# Substitutions in a helical minibinder against a SnoaL-like protein

The target was a bacterial SnoaL-like domain-containing protein.

Target sequence: MAGLNKEILRQANAAISAGDHEGFLSFCADDIVWSTVGGETLRGKEAVRAWMAGEYTKPPEFDVQEMIEDGDFVVAIGTIATEENGAKIANSYCDVWSVKNGRLAQLRAFVIKDSERSN

Starting binder sequence: SPEGEKRRREERLVLLIEQAHAYAEAGDVARADQYLQQHREEVARTPPEERPIHEFIGAQEGRQIERAREAHRRRQQQ

In silico complex, binder last:
């Protein structure tokens, strides 16, 4: 089903994939709250910009497998690769976004390593 | 209802953007441009207070289509 908030998130994610950090930030509320559950919370566009400059020097390898919209919430589910000590780590993620006045207002991200880490 | 009509307008506009995007992904940037133009024309027929978000969405899709056009050009030039 087509939805405005899903389309906002799709285009914001496309900006991340393209390495277009300012394009992504243009979709964000000035007072955006970006949280990784169990990790850091970033508040405001400047905090997110600084984080992306350090962490997304190259576009992340991620895939969006499902996207669900209900009212002001958009949930994206998929996979993302991260790196630890030079090794590529596969993760599953669930991003819970809220949209306010056409802008991405809050992220609660759940990022969980896939179980193959025991090697 | 007014809320229902607004949702239907939003769905129509989003579908035009998604069509433009699908053709751009397939490499058919001429058709992608045609759908983007249809989107612009439909936005002009919406209530003025609703236009800014749709104009913004259209501009962002236009940048994605331009990236697709540049990638196609680079592959042809090798």
């Amino acid at each position: 089903m087509a939805g405005l908030n899903k389309e906002i998130l799709r285009q914001a994610n496309a900006a991340i994939s393209a390495g277009d950090h300012e394009g992504f930030l243009s979709f964000c509320a000035d007072d955006i709250v970006w949280s990784t559950v169990g990790g850091e919370t970033l508040r405001g566009k400047e905090a997110v910009r600084a984080w992306m400059a350090g962490e997304y020097t190259k576009p992340p390898e991620f895939d969006v497998q499902e996207m669900i919209e209900d009212g002001d919430f958009v949930v994206a589910i998929g996979t993302i690769a991260t790196e630890e000590n030079g090794a590529k780590i596969a993760n599953s993620y669930c991003d819970v976004w809220s949209v306010k006045n056409g802008r991405l207002a809050q992220l609660r991200a759940f990022v969980i390593k896939d179980s193959e880490r025991s090697n | 209802s007014p809320e229902g009509e607004k949702r239907r307008r939003e769905e129509r506009l989003v579908l035009l953007i998604e069509q433009a995007h699908a053709y751009a992904e397939a490499g058919d940037v001429a058709r992608a441009d045609q759908y983007l133009q249809q989107h612009r024309e439909e936005v002009a027929r919406t209530p003025p207070e609703e236009r800014p978000i749709h104009e913004f969405i259209g501009a962002q899709e236009g940048r994605q289509i331009e990236r697709a056009r540049e990638a196609h050009r680079r592959r042809q030039q090798q």

All structures and outcomes were computed rather than measured, with each effect judged by comparing predicted interfaces.

## 1. Ile57 to Ala

Binder Ile57, on helix 3, lay against the target's Glu7, Ile8 and Gln11, with a backbone hydrogen bond to Gln11. Cutting it back to Ala made predicted binding far weaker, and the starting design remained the parent. The variant could not be placed on the target with confidence. Most likely the branched side chain supplied central packing that a methyl group could not replace.

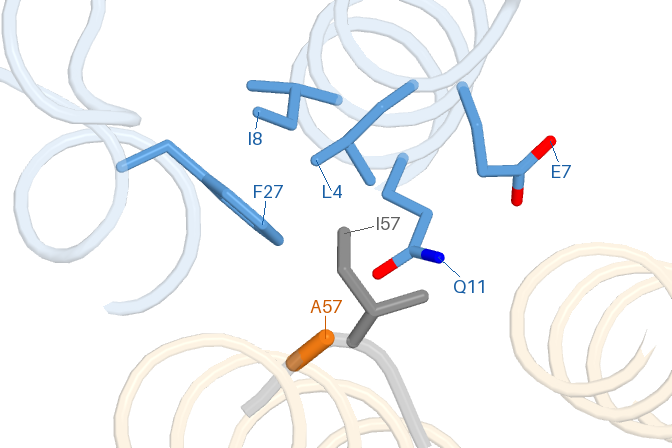
Binder Ile57 to Ala, with the old side chain in gray, the new one in orange, and target residues including Glu7, Ile8 and Gln11 in blue. Dashes in these pictures mark polar contacts in a single prediction; only those that persist from model to model count as bonds in the text.

## 2. Glu11 to Met

On helix 1 of the binder, Glu11, which only grazed target Ala2, was replaced by Met. The variant scored below the parent. The methionine reached target Met1, but elsewhere binder Glu61 lost its hydrogen bond to target Gln11. Contact with a chain terminus, which is often mobile, may have been poor compensation for that bond.

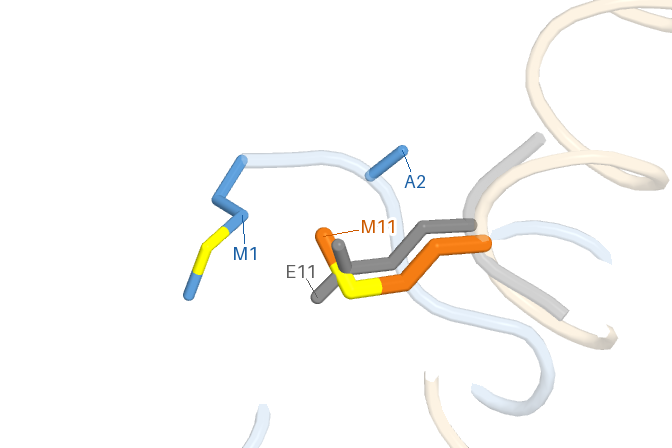
Binder Glu11 to Met, beside target Met1 and Ala2.

## 3. Leu15 to Asn and Ile57 to Tyr

This step paired Leu15 to Asn, where the binder touched target Ala2, with Ile57 to Tyr, over target Glu7, Ile8 and Gln11. Together they were predicted to be strongly deleterious, and no reliable binding mode emerged. A tyrosine ring may have been too bulky for the isoleucine's place, though its effect could not be separated from the loss of the leucine.

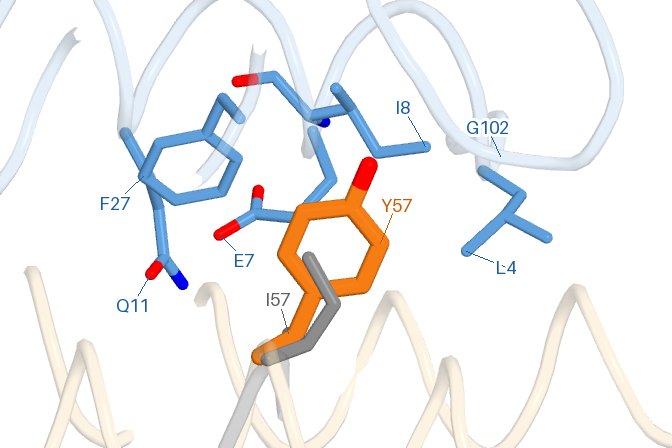
Binder Ile57 to Tyr, laid onto the parent's pose, with target residues including Glu7, Ile8, Gln11 and Phe27.

## 4. Ile17 to Gln

Binder Ile17, resting against target Glu7 from helix 1, became Gln. The result was expected to be a much weaker binder. The glutamine still met Glu7 and even added a hydrogen bond to target Gln11, so the contacts did not explain the drop. One possibility is that taking an amide out of water cost more than the new bond returned.

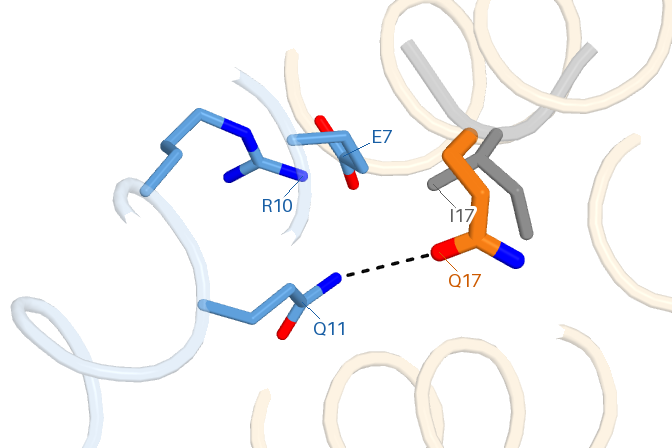
Binder Ile17 to Gln, with target Glu7, Arg10 and Gln11.

## 5. Glu10 to Val and Ile53 to Tyr

Two binder residues bordering target Leu4 changed together: Glu10 to Val on helix 1, and Ile53 to Tyr on helix 3. The isoleucine had also touched target Ile8 and Gly102. Predicted binding was far weaker, and the binder's placement became uncertain. Crowding by the tyrosine was a plausible cause, but valine is a poorer helix former than glutamate, and either could have contributed.

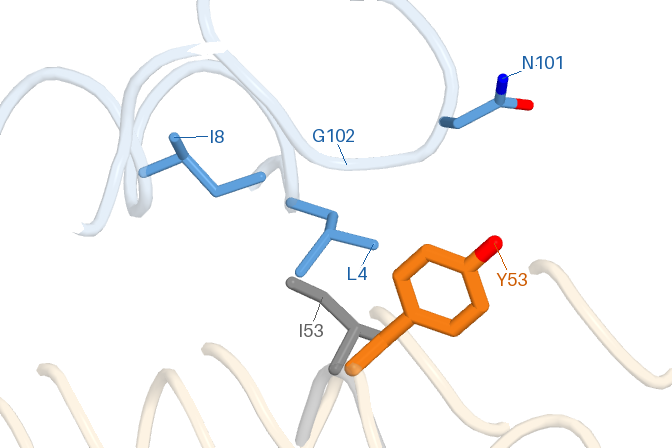
Binder Ile53 to Tyr, superposed on the parent's pose, with target Leu4, Ile8, Asn101 and Gly102.

## 6. Glu18 to Met

Glu18, on binder helix 1, held its negative charge close to that of target Glu7 and was exchanged for an uncharged Met. This variant scored far below the parent and gave no dependable complex. Removing a repulsion would ordinarily help, so the parent's contacts offered no explanation. Perhaps the glutamate served the wider charge balance around the site.

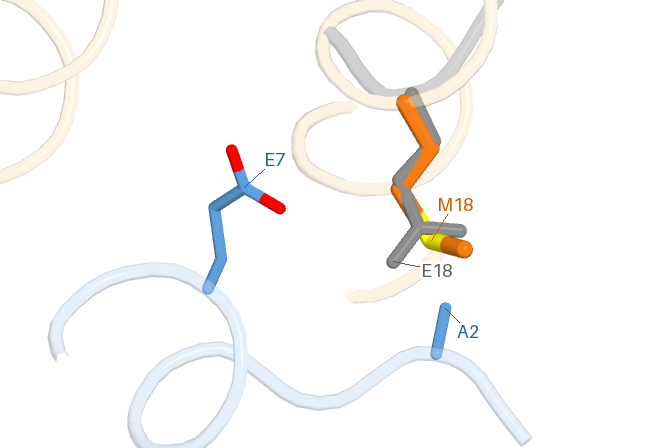
Binder Glu18 to Met, laid onto the parent's pose, near target Ala2 and Glu7.

## 7. Gln60 to Ser

Binder Gln60, on helix 3, hydrogen-bonded to target Ser26 and leaned on Phe27. Shortening it to Ser was predicted to be beneficial, and the variant became the parent. The serine kept the contact with target Phe27 but now packed against and hydrogen-bonded to target Gln11, while binder Gln64 gained a contact with target Ala14. The smaller polar side chain probably let this stretch of helix 3 settle against the target helix bearing Gln11 and Ala14.

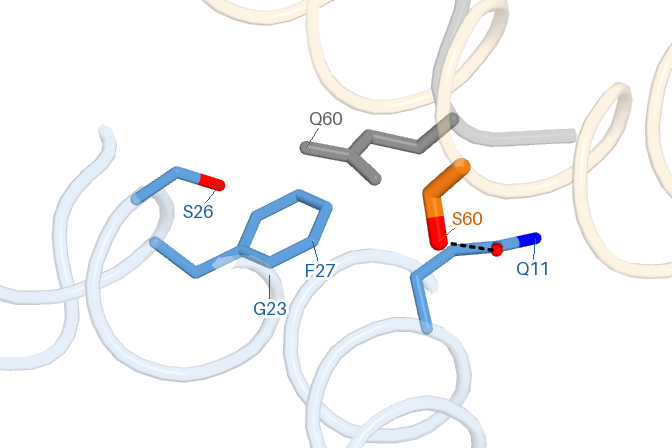
Binder Gln60 to Ser, with target Gln11, Gly23, Ser26 and Phe27.

## 8. Glu11 to Asp and Glu18 to Trp

Binder helix 1 took two substitutions: Glu11 to Asp, at the fringe of target Ala2, and Glu18 to Trp, next to target Glu7. Predicted binding was much weaker than for the Ser60 parent. The aspartate still only brushed Ala2, whereas the tryptophan lay on target Met1 and Ala2 and hydrogen-bonded to Glu7. Meanwhile binder Leu15 and Gln64 lost their respective contacts with target Ala2 and Ala14. Accommodating the indole may have shifted the binder, although the aspartate could share the blame.

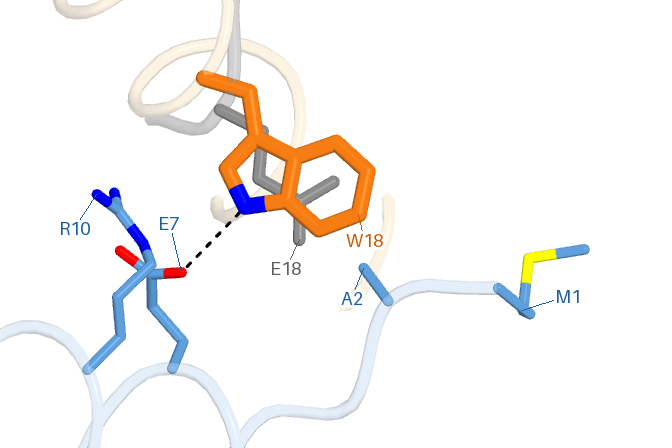
Binder Glu18 to Trp, with target Met1, Ala2, Glu7 and Arg10.

## 9. Pro52 to Glu

Pro52, early in binder helix 3, had no consistent contact with the target. With Glu in its place, the design scored above the parent and was carried forward. The new carboxylate formed a salt bridge with Arg103 on a target strand, while binder Leu15 slipped away from target Ala2. The gain probably came from giving an idle position a complementary charge to pair with, though removing proline might also have altered the helix.

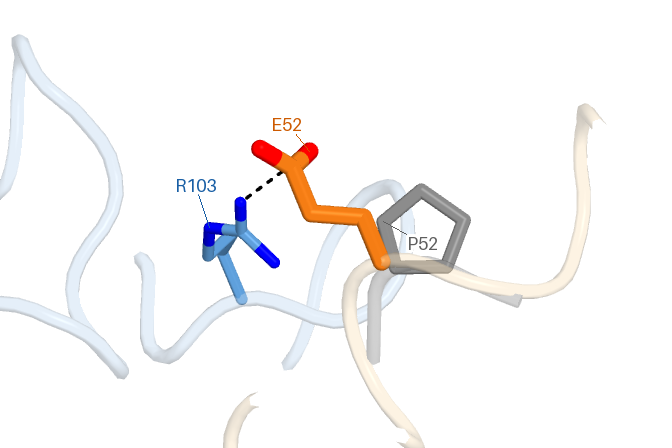
Binder Pro52 to Glu, with target Arg103.

## 10. Ile17 to Tyr and Glu18 to Trp

In the new parent, binder Ile17 lightly touched target Glu7, Arg10 and Gln11, and binder Glu18 remained near Glu7. Changing Ile17 to Tyr and Glu18 to Trp was predicted to be severely deleterious. No trustworthy arrangement of the two proteins resulted. Adjacent aromatic rings may have been too much for this part of helix 1, where both positions had already been sensitive to smaller replacements.

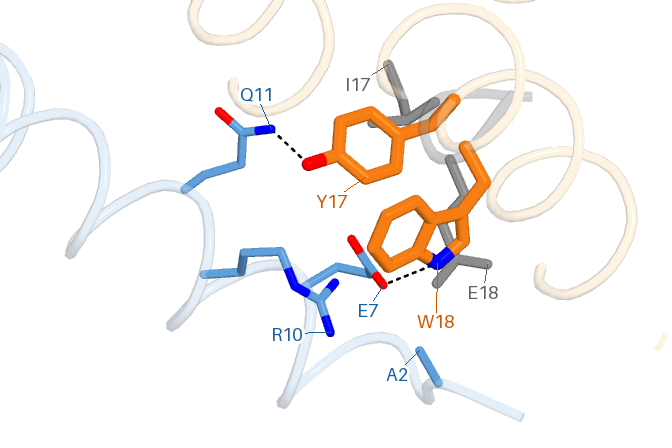
Binder Ile17 to Tyr and Glu18 to Trp, with target Ala2, Glu7, Arg10 and Gln11.

## 11. Phe56 to Leu and Arg63 to Lys

Along binder helix 3, Phe56 to Leu replaced a ring that touched target Ser26, Phe27 and Arg103, and Arg63 to Lys changed the salt-bridge partner of Asp20 in a target loop. Predicted binding was stronger, and both joined Ser60 and Glu52 in the parent. The leucine contacted only Phe27, and the lysine preserved the bridge to Asp20. A more compact side chain may have fitted better against Phe27, but the contacts showed no obvious gain, and neither substitution was tested alone.

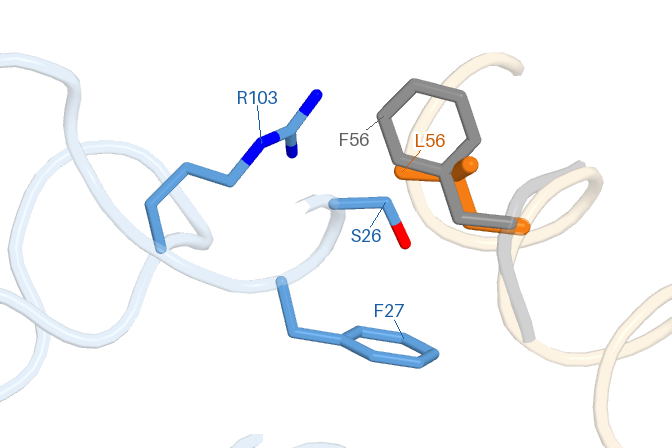
Binder Phe56 to Leu, with target Ser26, Phe27 and Arg103.

## 12. Glu10 to Gln

Binder Glu10 lay alongside target Leu4, and the change to Gln removed its charge while keeping its shape. The substitution was predicted to be neutral and was not retained. Glutamine made the same contact, which suggested that the side chain's methylene groups mattered more here than its charged tip.

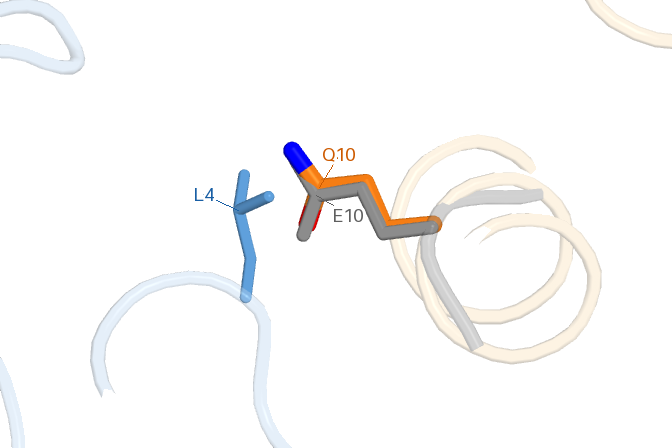
Binder Glu10 to Gln, beside target Leu4.

## 13. Glu52 to Gln and Glu61 to Phe

This step combined Glu52 to Gln, at the binder's bridge to target Arg103, with Glu61 to Phe. Binder Glu61 had hydrogen-bonded to target Gln11 while sitting near the like charge of Glu7. The variant scored far below the parent. It also docked differently, with Gln52 against target Ile68 and Phe61 against target Cys94, Phe110 and Ile112. Losing two polar anchors while exposing a hydrophobic ring may have drawn the binder to another surface.

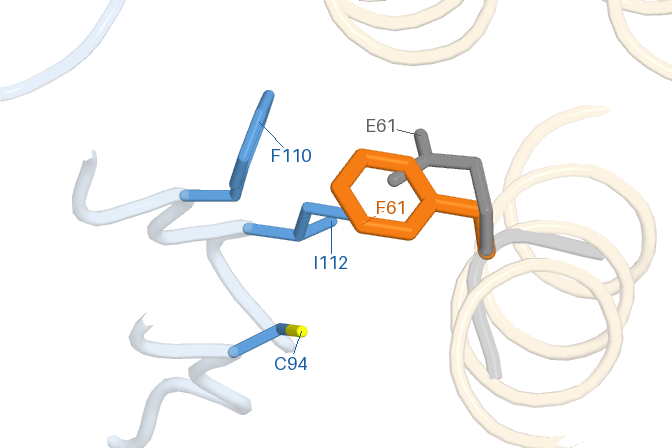
Binder Glu61 to Phe, with the parent laid onto the variant's pose beside target Cys94, Phe110 and Ile112.

## 14. Val14 to His

Val14, on binder helix 1, nestled among target Ala2, Leu4 and Glu7. The His variant was expected to be a weaker binder. Histidine hydrogen-bonded to Glu7 but gave up the valine's packing, and binder Ile17 and Glu18 both lost their proximity to Glu7. The larger, polar ring seemed to hold this part of the helix away from the target.

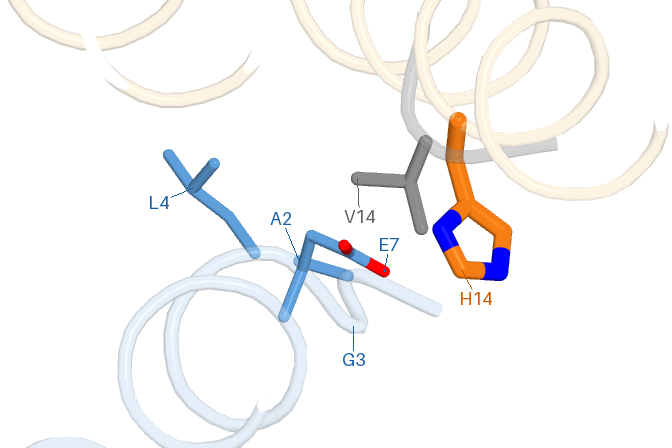
Binder Val14 to His, with target Ala2, Gly3, Leu4 and Glu7.

## 15. Ile53 to Trp

Binder Ile53, which by now sat against target Ile8 and Phe27, was enlarged to Trp. Predicted binding weakened. The indole instead met target Leu4, Asn101 and Gly102, and binder Leu15 regained its contact with target Ala2. The ring was probably too large for the hydrophobic spot between Ile8 and Phe27, and its new neighbours apparently did not make up the loss.

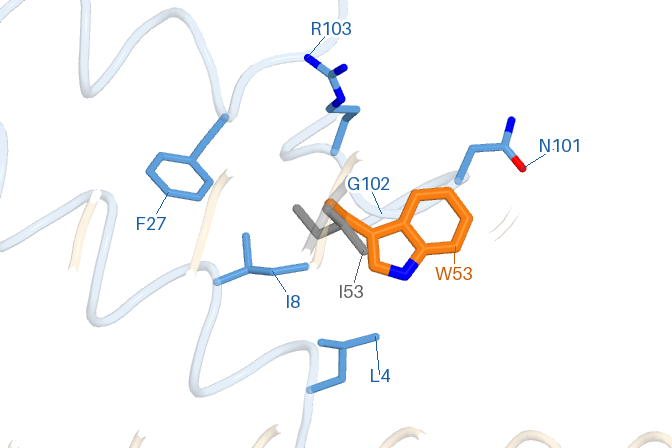
Binder Ile53 to Trp, with target residues including Leu4, Ile8, Phe27, Asn101 and Gly102.

## 16. Leu15 to Phe

Binder Leu15 had no persistent target contact in the parent and was changed to Phe. The two designs scored about level, so the leucine stayed. Phenylalanine found no lasting partner either, as would fit a position at the margin of the interface.

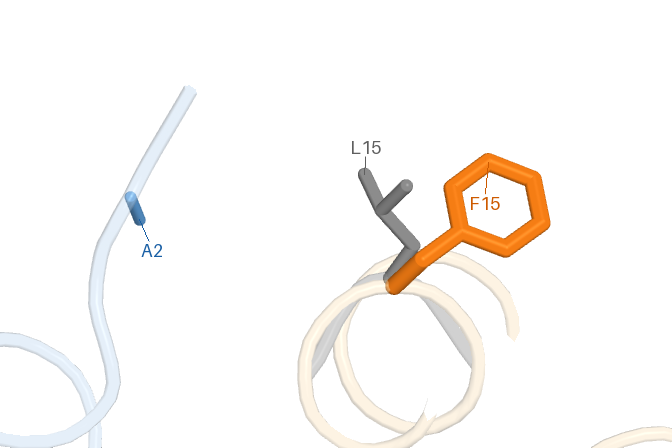
Binder Leu15 to Phe, with target Ala2.

## 17. His54 to Met and Leu56 to Asp

On binder helix 3, His54 to Met altered a contact with target Leu4, and Leu56 to Asp altered one with target Phe27. Predicted binding was essentially unchanged, and the parent was kept. Both contacts survived, and two salt bridges appeared, from binder Asp56 to target Arg103 and from binder Glu18 to target Arg10. The cost of placing a carboxylate against Phe27 may have cancelled their benefit, or the two substitutions may have offset each other.

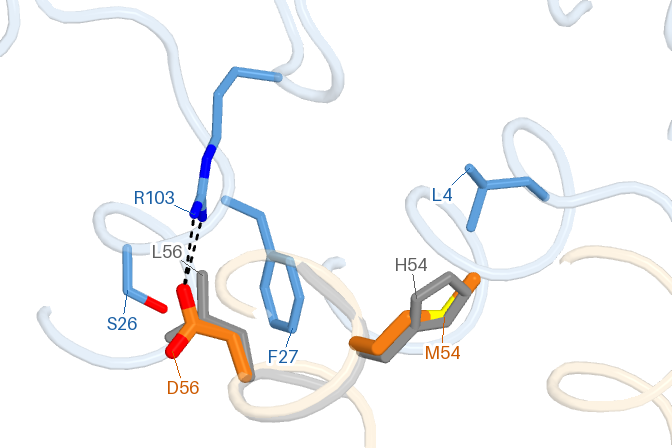
Binder Leu56 to Asp and His54 to Met, with target Leu4, Ser26, Phe27 and Arg103.

## 18. Ile53 to Val

Ile53 to Val trimmed one carbon from the binder side chain facing target Ile8 and Phe27. This was predicted to be neutral, and the isoleucine remained. Valine held on to Ile8 and touched target Gly102 in place of Phe27. Set beside the tryptophan result, this suggested that a compact, branched hydrophobic residue was sufficient here.

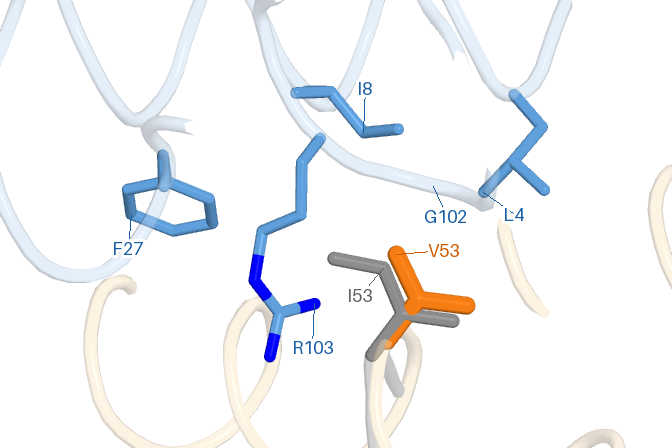
Binder Ile53 to Val, with target residues including Ile8, Phe27 and Gly102.

## 19. Val14 to Phe and Ile57 to Thr

Val14 to Phe enlarged the binder residue lying among target Ala2, Leu4 and Glu7, while Ile57 to Thr put a smaller, polar residue where the binder met target Glu7 and Gln11. The variant was expected to be a far weaker binder. Phe14 lay on target Gly3 and Leu4, and Thr57 on target Gln11 and Phe27. Neither touched Glu7, and binder Ile17 lost it too. The loss of packing around Glu7 was a likely cause, though it could not be assigned to one substitution.

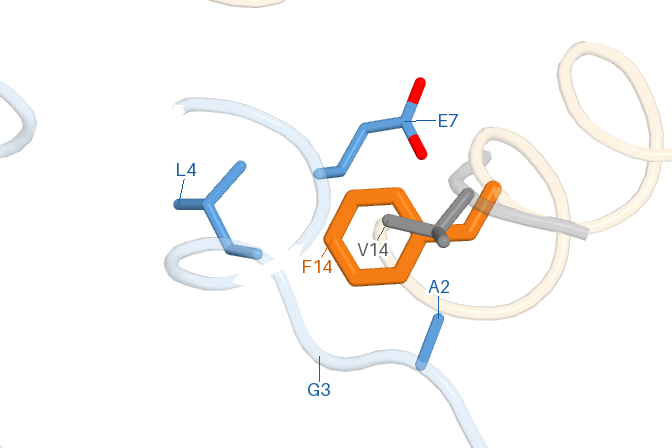
Binder Val14 to Phe, with target Ala2, Gly3, Leu4 and Glu7.

## The best design and what the predictions favor

The best design came from step 11 and scored far above the start. It carried Pro52 to Glu, Phe56 to Leu, Gln60 to Ser and Arg63 to Lys, and its interface was predicted with confidence.

Final binder sequence: SPEGEKRRREERLVLLIEQAHAYAEAGDVARADQYLQQHREEVARTPPEEREIHELIGASEGKQIERAREAHRRRQQQ

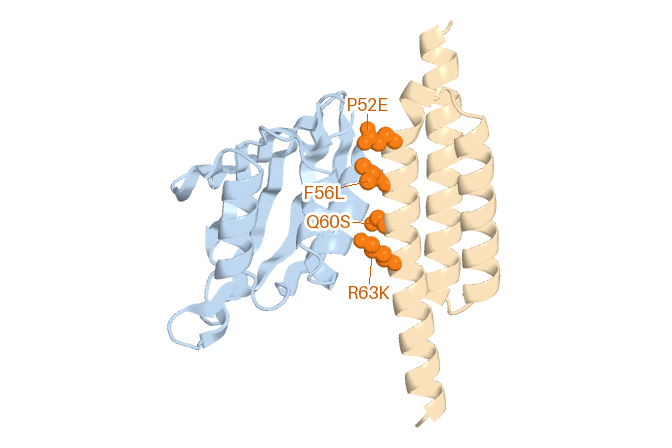
The final complex, with the target in pale blue, the binder in pale orange, and the side chains that differ from the start as orange spheres.

The predictions favor a core of compact aliphatic side chains against the target's Leu4, Glu7, Ile8, Gln11 and Phe27. Binder Val14, Ile17, Ile53 and Ile57 supplied it, and each had a single substitution that weakened predicted binding. Of the changes tried in this core, only Val at position 53 was tolerated.

Around the core, they favor a small hydrogen-bonding residue at binder position 60 for target Gln11, and an acid at 52 for target Arg103. Leu56 against target Phe27 and Lys63 opposite target Asp20 were favored as a pair. Binder Glu18 appears worth keeping despite the nearby target Glu7, as does binder Glu61, though it was only changed alongside another residue. Binder positions 10, 15, 54 and 56 allowed some latitude.

The predictions argue against putting aromatic or polar residues in the core, shrinking binder Ile57, or trading the binder's glutamates at 11 and 18 for hydrophobic side chains. New hydrogen bonds or contacts with the target's N-terminus did not in themselves strengthen predicted binding, and the favored designs added polar partners while leaving the aliphatic core in place.